Substitutions in a nanobody against a Bacteroidota thioredoxin family protein

The surface this nanobody covers, on a thioredoxin family protein from Bacteroidota, is made mostly of loops, with some helix alongside. It mixes aromatic side chains with both basic and acidic ones. None of these binders has been made or assayed, so every structure and binding effect here is computed.

The target sequence is: MRYFIPLLLGVVLCMSAAWRTDFAQAKTDAAKQHKYIILKFSGSDWCIPCIRMKKKIFDQEVFQQYAKEKLILVNADFPRQKKNMPAEDVIKANDALAEQYNKSGHFPLTLLLDAEGKILKTWDGYKDMTPEEFVKEIKGVLHE

The starting nanobody is: EVQLVESGGGLVQAGGSLRLSCVASGITFKRVHMAWYRQPPGNERDWVATIMAGFIGYADSVKGRFTVSRDNAKNTLYLQMNSLEPEDTATYYCWDMIRKIWGQGTLVTVSS

Predicted complex (target, then binder):
């Protein structure tokens, strides 16, 4: 009975929610799957609180398990270094998202949206917060 | 060491125009992540405008009157201020988002 235990464990470990760049498709998927959207604005190679929030909240299993069930995750990244620049169409899409949702250019900025892109909750910046506390705030907004 | 120096402030009549400059030293502009803020006398700093890559955003109170632009060869960010009102009276600061530094500020006084 050697071949079905290792394969099942590998699949479970790879089932985390992925951060996407296509917001238009994310809205379509959120509507179809009855999910909400987390849209975050990050500076992956310069924004220390963005990096800390990723490590302390978004990478943690508590958040990832909740996100897999309830959320579509979208990352609008604004790197500084040429080597970290995404493709031109992603740059244009991220610029359009900033014009709509982050005109003042706050980093990190995290939004909870419905499937139509309506803002339900805003986290401007990052203060020390556990992933459990963050999920609890989402649940409170969603009346769960 | 990177420094930001604002200039171009002064006294202007209501309805007038000013152009502010923010010169960055010690860096080369490649992708600009910068903002303009202002601090009215006795008040907190208020956001005015932001420039990020191809995006430029404005506070509602200045939209249509103020324009941000840049000259990468001179490492300079500009704020063109038209149709100035007395409520625009403030010290204006530029802000580098990446390096987390403020300039020294330049005073704009709009008389009625």
């Amino acid at each position: 009975m050697r071949y079905f235990i290792p394969l099942l464990l590998g699949v479970v470990l790879c089932m985390s929610a992925a951060w996407r760049t296509d917001f238009a498709q994310a809205k379509t998927d959120a509507a179809k799957q009855h999910k909400y959207i987390i849209l975050k604005f990050s500076g992956s190679d310069w924004c220390i609180p963005c990096i800390r929030m990723k490590k302390k909240i978004f990478d943690q299993e508590v958040f990832q398990q909740y996100a897999k069930e309830k959320l579509i995750l979208v990352n609008a990244d604004f790197p500084r270094q040429k080597k970290n620049m995404p493709a031109e169409d992603v740059i244009k899409a991220n610029d359009a998202l900033a014009e709509q949702y982050n005109k003042s250019g706050h980093f990190p900025l995290t939004l909870l949206l419905d499937a139509e892109g309506k803002i339900l909750k805003t986290w401007d910046g990052y203060k020390d917060m556990t992933p459990e506390e963050f999920v609890k705030e989402i649940k409170g907004v969603l009346h769960e | 060491e990177v420094q930001l120096v604002e200039s171009g402030g002064g006294l202007v009549q209501a309805g007038g125009s000013l152009r502010l400059s923010c010169v960055a030293s010690g860096i080369t502009f490649k992708r600009v992540h910068m903002a303009w803020y202002r601090q009215p006398p006795g008040n907190e700093r208020d956001w005015v405008a932001t420039i990020m890559a191809g995006f430029i955003g404005y506070a509602d109170s200045v939209k249509g009157r103020f324009t941000v632009s840049r000259d990468n060869a001179k490492n300079t960010l500009y704020l063109q201020m038209n149709s100035l009102e007395p409520e625009d009276t403030a010290t204006y600061y530029c802000w580098d988002m990446i390096r987390k530094i403020w300039g020294q500020g330049t005073l704009v006084t709009v008389s009625s």

Numbering runs sequentially along each chain, not by an antibody scheme. Each candidate is built on the best design so far, the baseline, and compared with it.

For I98V, the model expects binding to rise. The binder's Ile98, in CDR3, rests against the target's Trp46 and Arg80, and valine keeps both contacts with one carbon fewer. The contacts alone don't explain the gain, though the shorter branched side chain may fit more comfortably. I98V joins the baseline.

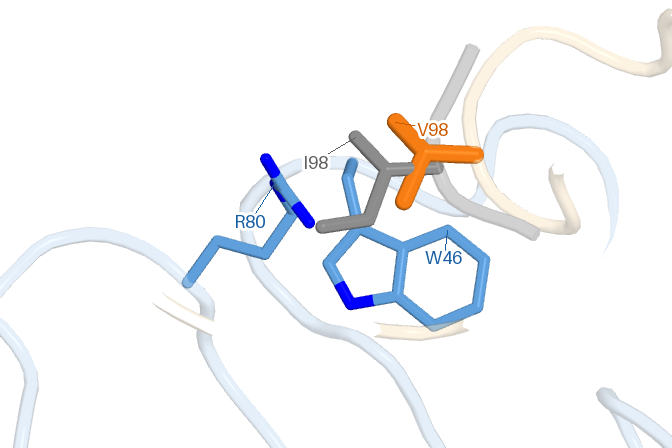
I98V beside the target's Trp46 and Arg80, with the old side chain in gray, the new one in orange and target residues in blue. Each close-up shows one of several predicted models, with close polar atoms joined by dashes; the discussion ignores those that don't recur across predictions.

Against the target, R31Y makes for a much better predicted binder. In CDR1, Arg31 lies against the target's Arg80 and Met85, with a backbone hydrogen bond to Arg80. Tyr31 lacks that bond and sits against Arg80 and the target's Lys82, where a neutral ring probably suits the basic neighbors better than another positive charge. Elsewhere, the binder's Asp60 forms a salt bridge with the target's Lys103, and the binder's Lys63 trades its proximity to that lysine for a bridge with the target's Glu99. R31Y is carried forward.

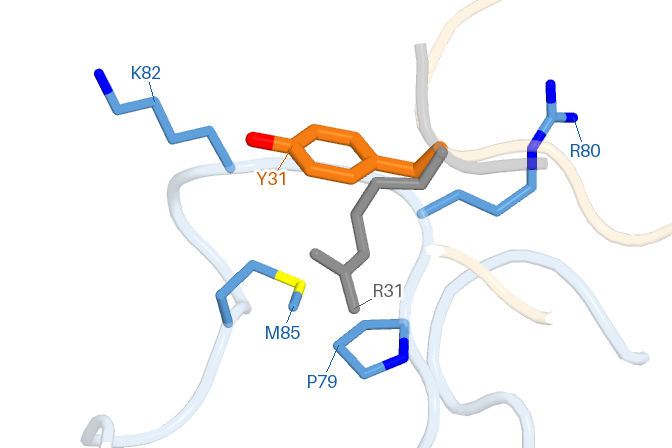
R31Y with the target's Pro79, Arg80, Lys82 and Met85.

Introducing M97I into the binder lowers its predicted affinity. Met97 in CDR3 reaches the target's Gly105, whereas isoleucine contacts the target's Trp46 instead. The binder's His33 gains a hydrogen bond to the backbone of the target's Pro79, but that evidently doesn't compensate. Methionine's longer, flexible chain may be what bridges the gap to the glycine, and it stays.

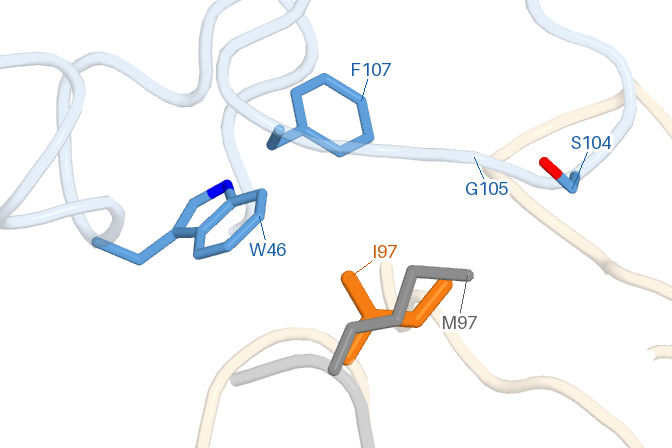
M97I with the target's Trp46, Ser104, Gly105 and Phe107.

For H33P, the model expects binding to fall sharply. His33 in CDR1 leans on the target's Trp46 and hydrogen bonds to the backbone of its Phe78. With proline, the nanobody cannot be placed reliably. Proline has no donor for that bond and also constrains the backbone, and either could be responsible. The baseline is unchanged.

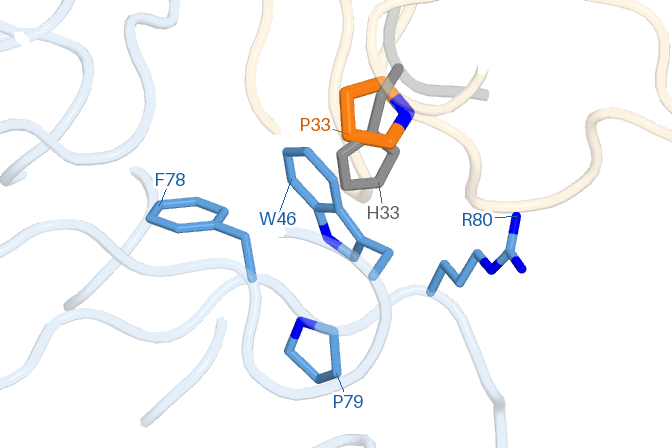
H33P with the target's Trp46, Phe78, Pro79 and Arg80.

Together, K30Y and R99D make for a better predicted binder. Lys30 in CDR1 only grazes the target's Arg80, and Arg99 in CDR3 holds a positive charge close to that same residue. Neither replacement makes a persistent contact with the target, so the likely benefit is less repulsion around Arg80. There is no telling how much each contributes, and both enter the baseline.

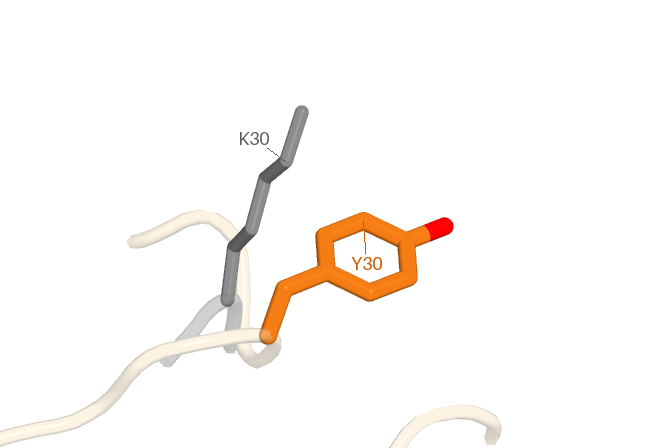
K30Y, with no target residue near enough to be drawn.

Introducing V98S greatly lowers the predicted affinity. In the current baseline, the binder's Val98 rests on the target's Trp46. Serine still touches Trp46 and also meets the target's Arg80, but a small polar side chain presumably makes a poor partner for the indole ring. Valine is retained.

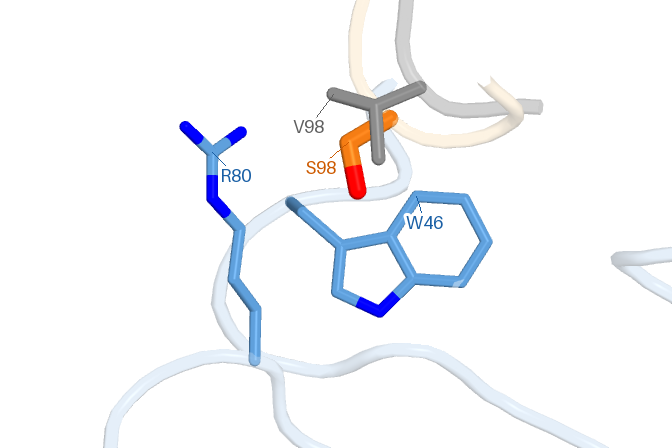
V98S with the target's Trp46 and Arg80.

For G57N combined with V98S, the model expects a steep fall in binding. In the baseline, Gly57 in CDR2 just brushes the target's Lys103, and Val98 sits on the target's Trp46. The candidate has no dependable binding arrangement from which to read new contacts. Since V98S is damaging by itself, this says little about Asn57, and neither is kept.

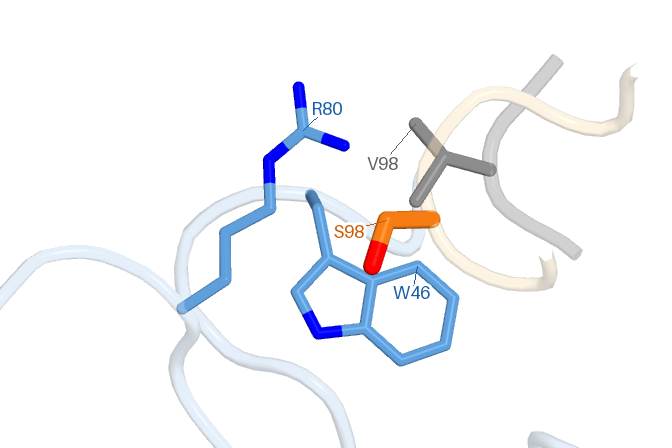
V98S, from the candidate that also carries G57N, with the target's Trp46 and Arg80.

On its own, G57N makes for a much worse predicted binder. Again the model finds no convincing placement, even though the binder's Gly57 has so little contact with the target's Lys103. There may be no room for a side chain here, or CDR2 may need glycine's backbone freedom. Glycine stays.

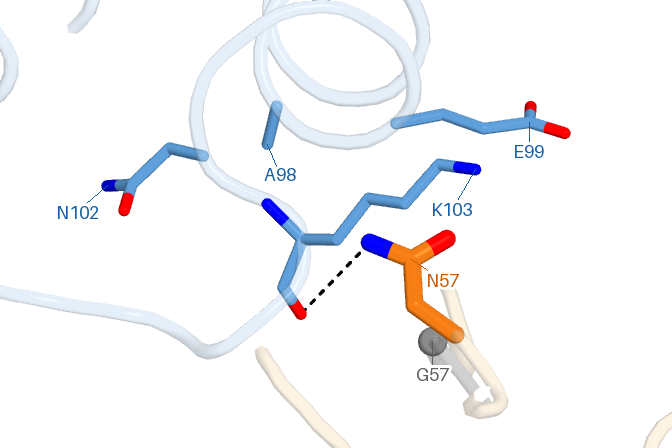
G57N with the target's Ala98, Glu99, Asn102 and Lys103.

Introducing F55A sharply lowers the predicted affinity. Phe55 in CDR2 spreads across the target's Asp95, Ala98, Glu99 and Lys103, while alanine reaches only Asp95. The salt bridges made by the binder's Asp60 and Lys63 also disappear. The binder does gain a backbone hydrogen bond from Gly54 to the target's Asp95, and a bridge from its Asp99 to the target's Arg80. These apparently cannot replace a ring covering the nonpolar parts of several side chains, and the substitution is dropped.

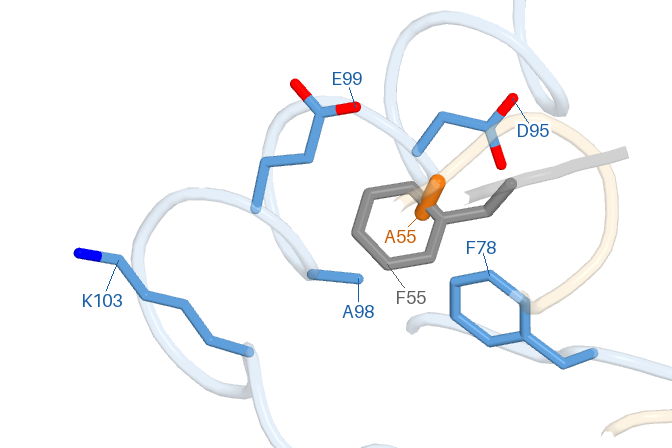
F55A with the target's Phe78, Asp95, Ala98, Glu99 and Lys103.

For H33P, now on the baseline containing Tyr30 and Asp99, the model again expects a large fall in binding. Here the binder's His33 contacts the target's Trp46, Phe78 and Arg80 and hydrogen bonds to the Phe78 backbone. Proline keeps only the Trp46 contact, which suggests that histidine supplies both shape and a polar anchor. His33 remains.

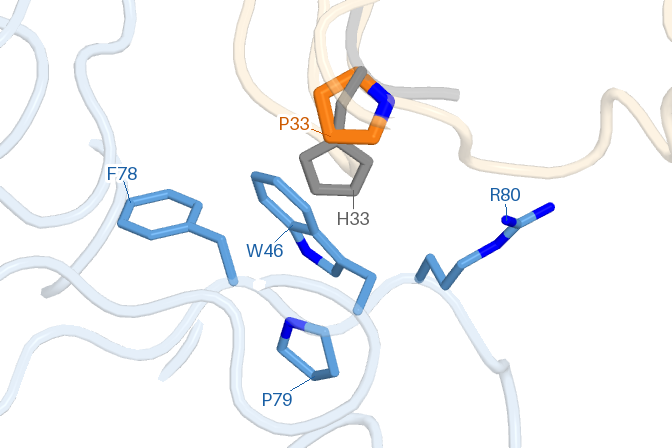
H33P with the target's Trp46, Phe78, Pro79 and Arg80.

Against the target, T50I makes for a far worse predicted binder. Thr50 in CDR2 sits against the target's Ser104 and hydrogen bonds to its backbone. Isoleucine has no hydroxyl for that bond and contacts the target's Gly105 instead. The binder's Phe29 and Tyr31 pick up interactions with the target's Arg80, but its Lys63 ends up near the like-charged Lys103 of the target. The lost bond and added bulk plausibly shift the fit, so threonine stays.

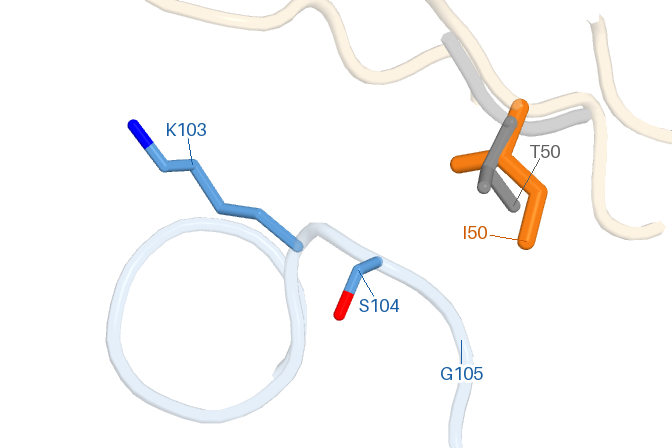
T50I with the target's Lys103, Ser104 and Gly105.

Introducing V98W greatly lowers the predicted affinity. The binder's Val98 contact with the target's Trp46 gives way to a complex the model cannot settle. A second indole is probably too bulky for a spot that accommodates valine, and the baseline stands.

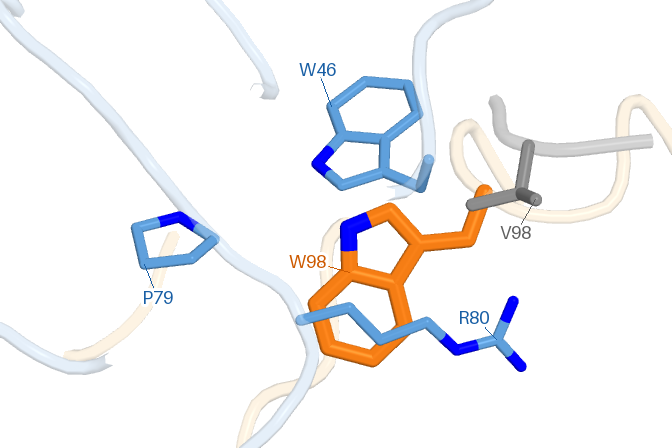
V98W with the target's Trp46, Pro79 and Arg80.

For I56Y, the model expects binding to hold about steady. Isoleucine and tyrosine at this CDR2 position both only skim the target's Glu99, so the side chain seems to contribute little. With no clear gain, the baseline keeps Ile56.

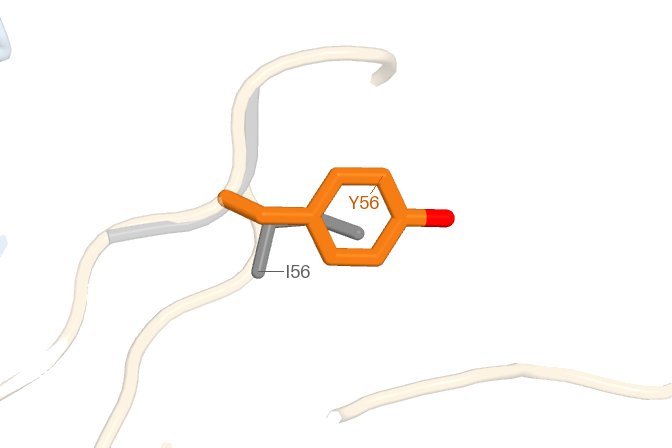
I56Y, with no target residue near enough to be drawn.

Together, F55A and V98S make for a worse predicted binder. Ala55 retains only the target's Asp95 from phenylalanine's contacts, and Ser98 touches the target's Trp46 and Arg80, where valine touches just Trp46. The binder's Tyr31 loses the target's Arg80 and Lys82, and its Asp60 loses its salt bridge. In exchange, the binder's Gly54 and Ile56 make backbone hydrogen bonds to the target's Asp95 and Glu99, and its Asp99 bridges to Arg80. The predicted loss is milder than for either substitution alone, which the contacts don't clearly explain. Neither is adopted.

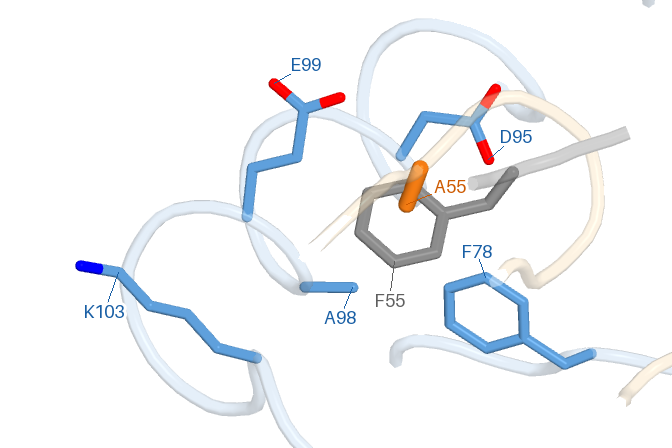
F55A, from the candidate that also carries V98S, with the target's Phe78, Asp95, Ala98, Glu99 and Lys103.

Introducing F55K steeply lowers the predicted affinity. Lysine might seem a match for the target's Asp95 and Glu99, but the binder's Phe55 also covers the target's Ala98 and Lys103, and the candidate yields no trustworthy complex. Taken with F55A, this suggests the site favors a broad nonpolar face despite its charges. Phe55 stays.

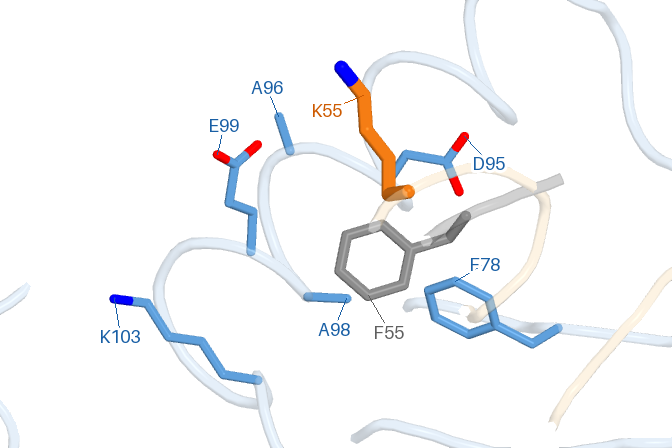
F55K with the target's Phe78, Asp95, Ala98, Glu99 and Lys103.

For V98M, the model expects binding to fall a long way. Methionine keeps the binder's contact with the target's Trp46 and adds one with its Arg80. The starting isoleucine touches both too, so the contacts don't account for the loss. With serine and tryptophan also faring badly, the position seems to want a compact, branched, nonpolar side chain. Valine remains.

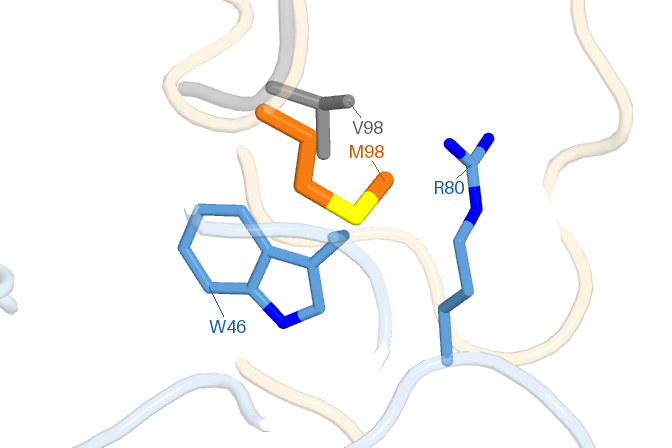
V98M with the target's Trp46 and Arg80.

The best design overall carries K30Y, R31Y, I98V and R99D. It is predicted to bind far better than the start, and its interface is modelled with confidence.

Its sequence is: EVQLVESGGGLVQAGGSLRLSCVASGITFYYVHMAWYRQPPGNERDWVATIMAGFIGYADSVKGRFTVSRDNAKNTLYLQMNSLEPEDTATYYCWDMVDKIWGQGTLVTVSS

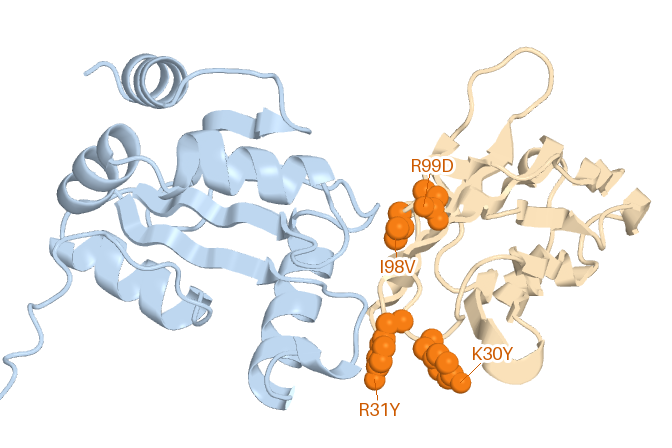
The whole final complex, with the target in pale blue, the binder in pale orange and the side chains that differ from the start as orange spheres.

Around the target's Trp46, the predictions favor a small branched hydrophobe at binder position 98, a methionine at 97 that also reaches the target's Gly105, and a histidine at 33 that bonds to the target's Phe78 backbone. Beside the target's Arg80, they favor less positive charge on the binder, with Tyr31 lying along the target's Arg80, Gln81, Lys82 and Met85.

On the other side, they favor the binder's Phe55 across the target's Asp95, Ala98, Glu99 and Lys103, its Thr50 hydroxyl at the target's Ser104 backbone, and glycine at binder position 57. The binder's Trp47 and Met52 add packing, and its Asp60 and Lys63 pair with the target's Lys103 and Glu99, although none of these four is varied here.

The predictions argue against a polar, long or bulky side chain at binder position 98, isoleucine at 50 or 97, proline at 33, asparagine at 57, and giving up the ring at 55, even when new polar contacts appear in return.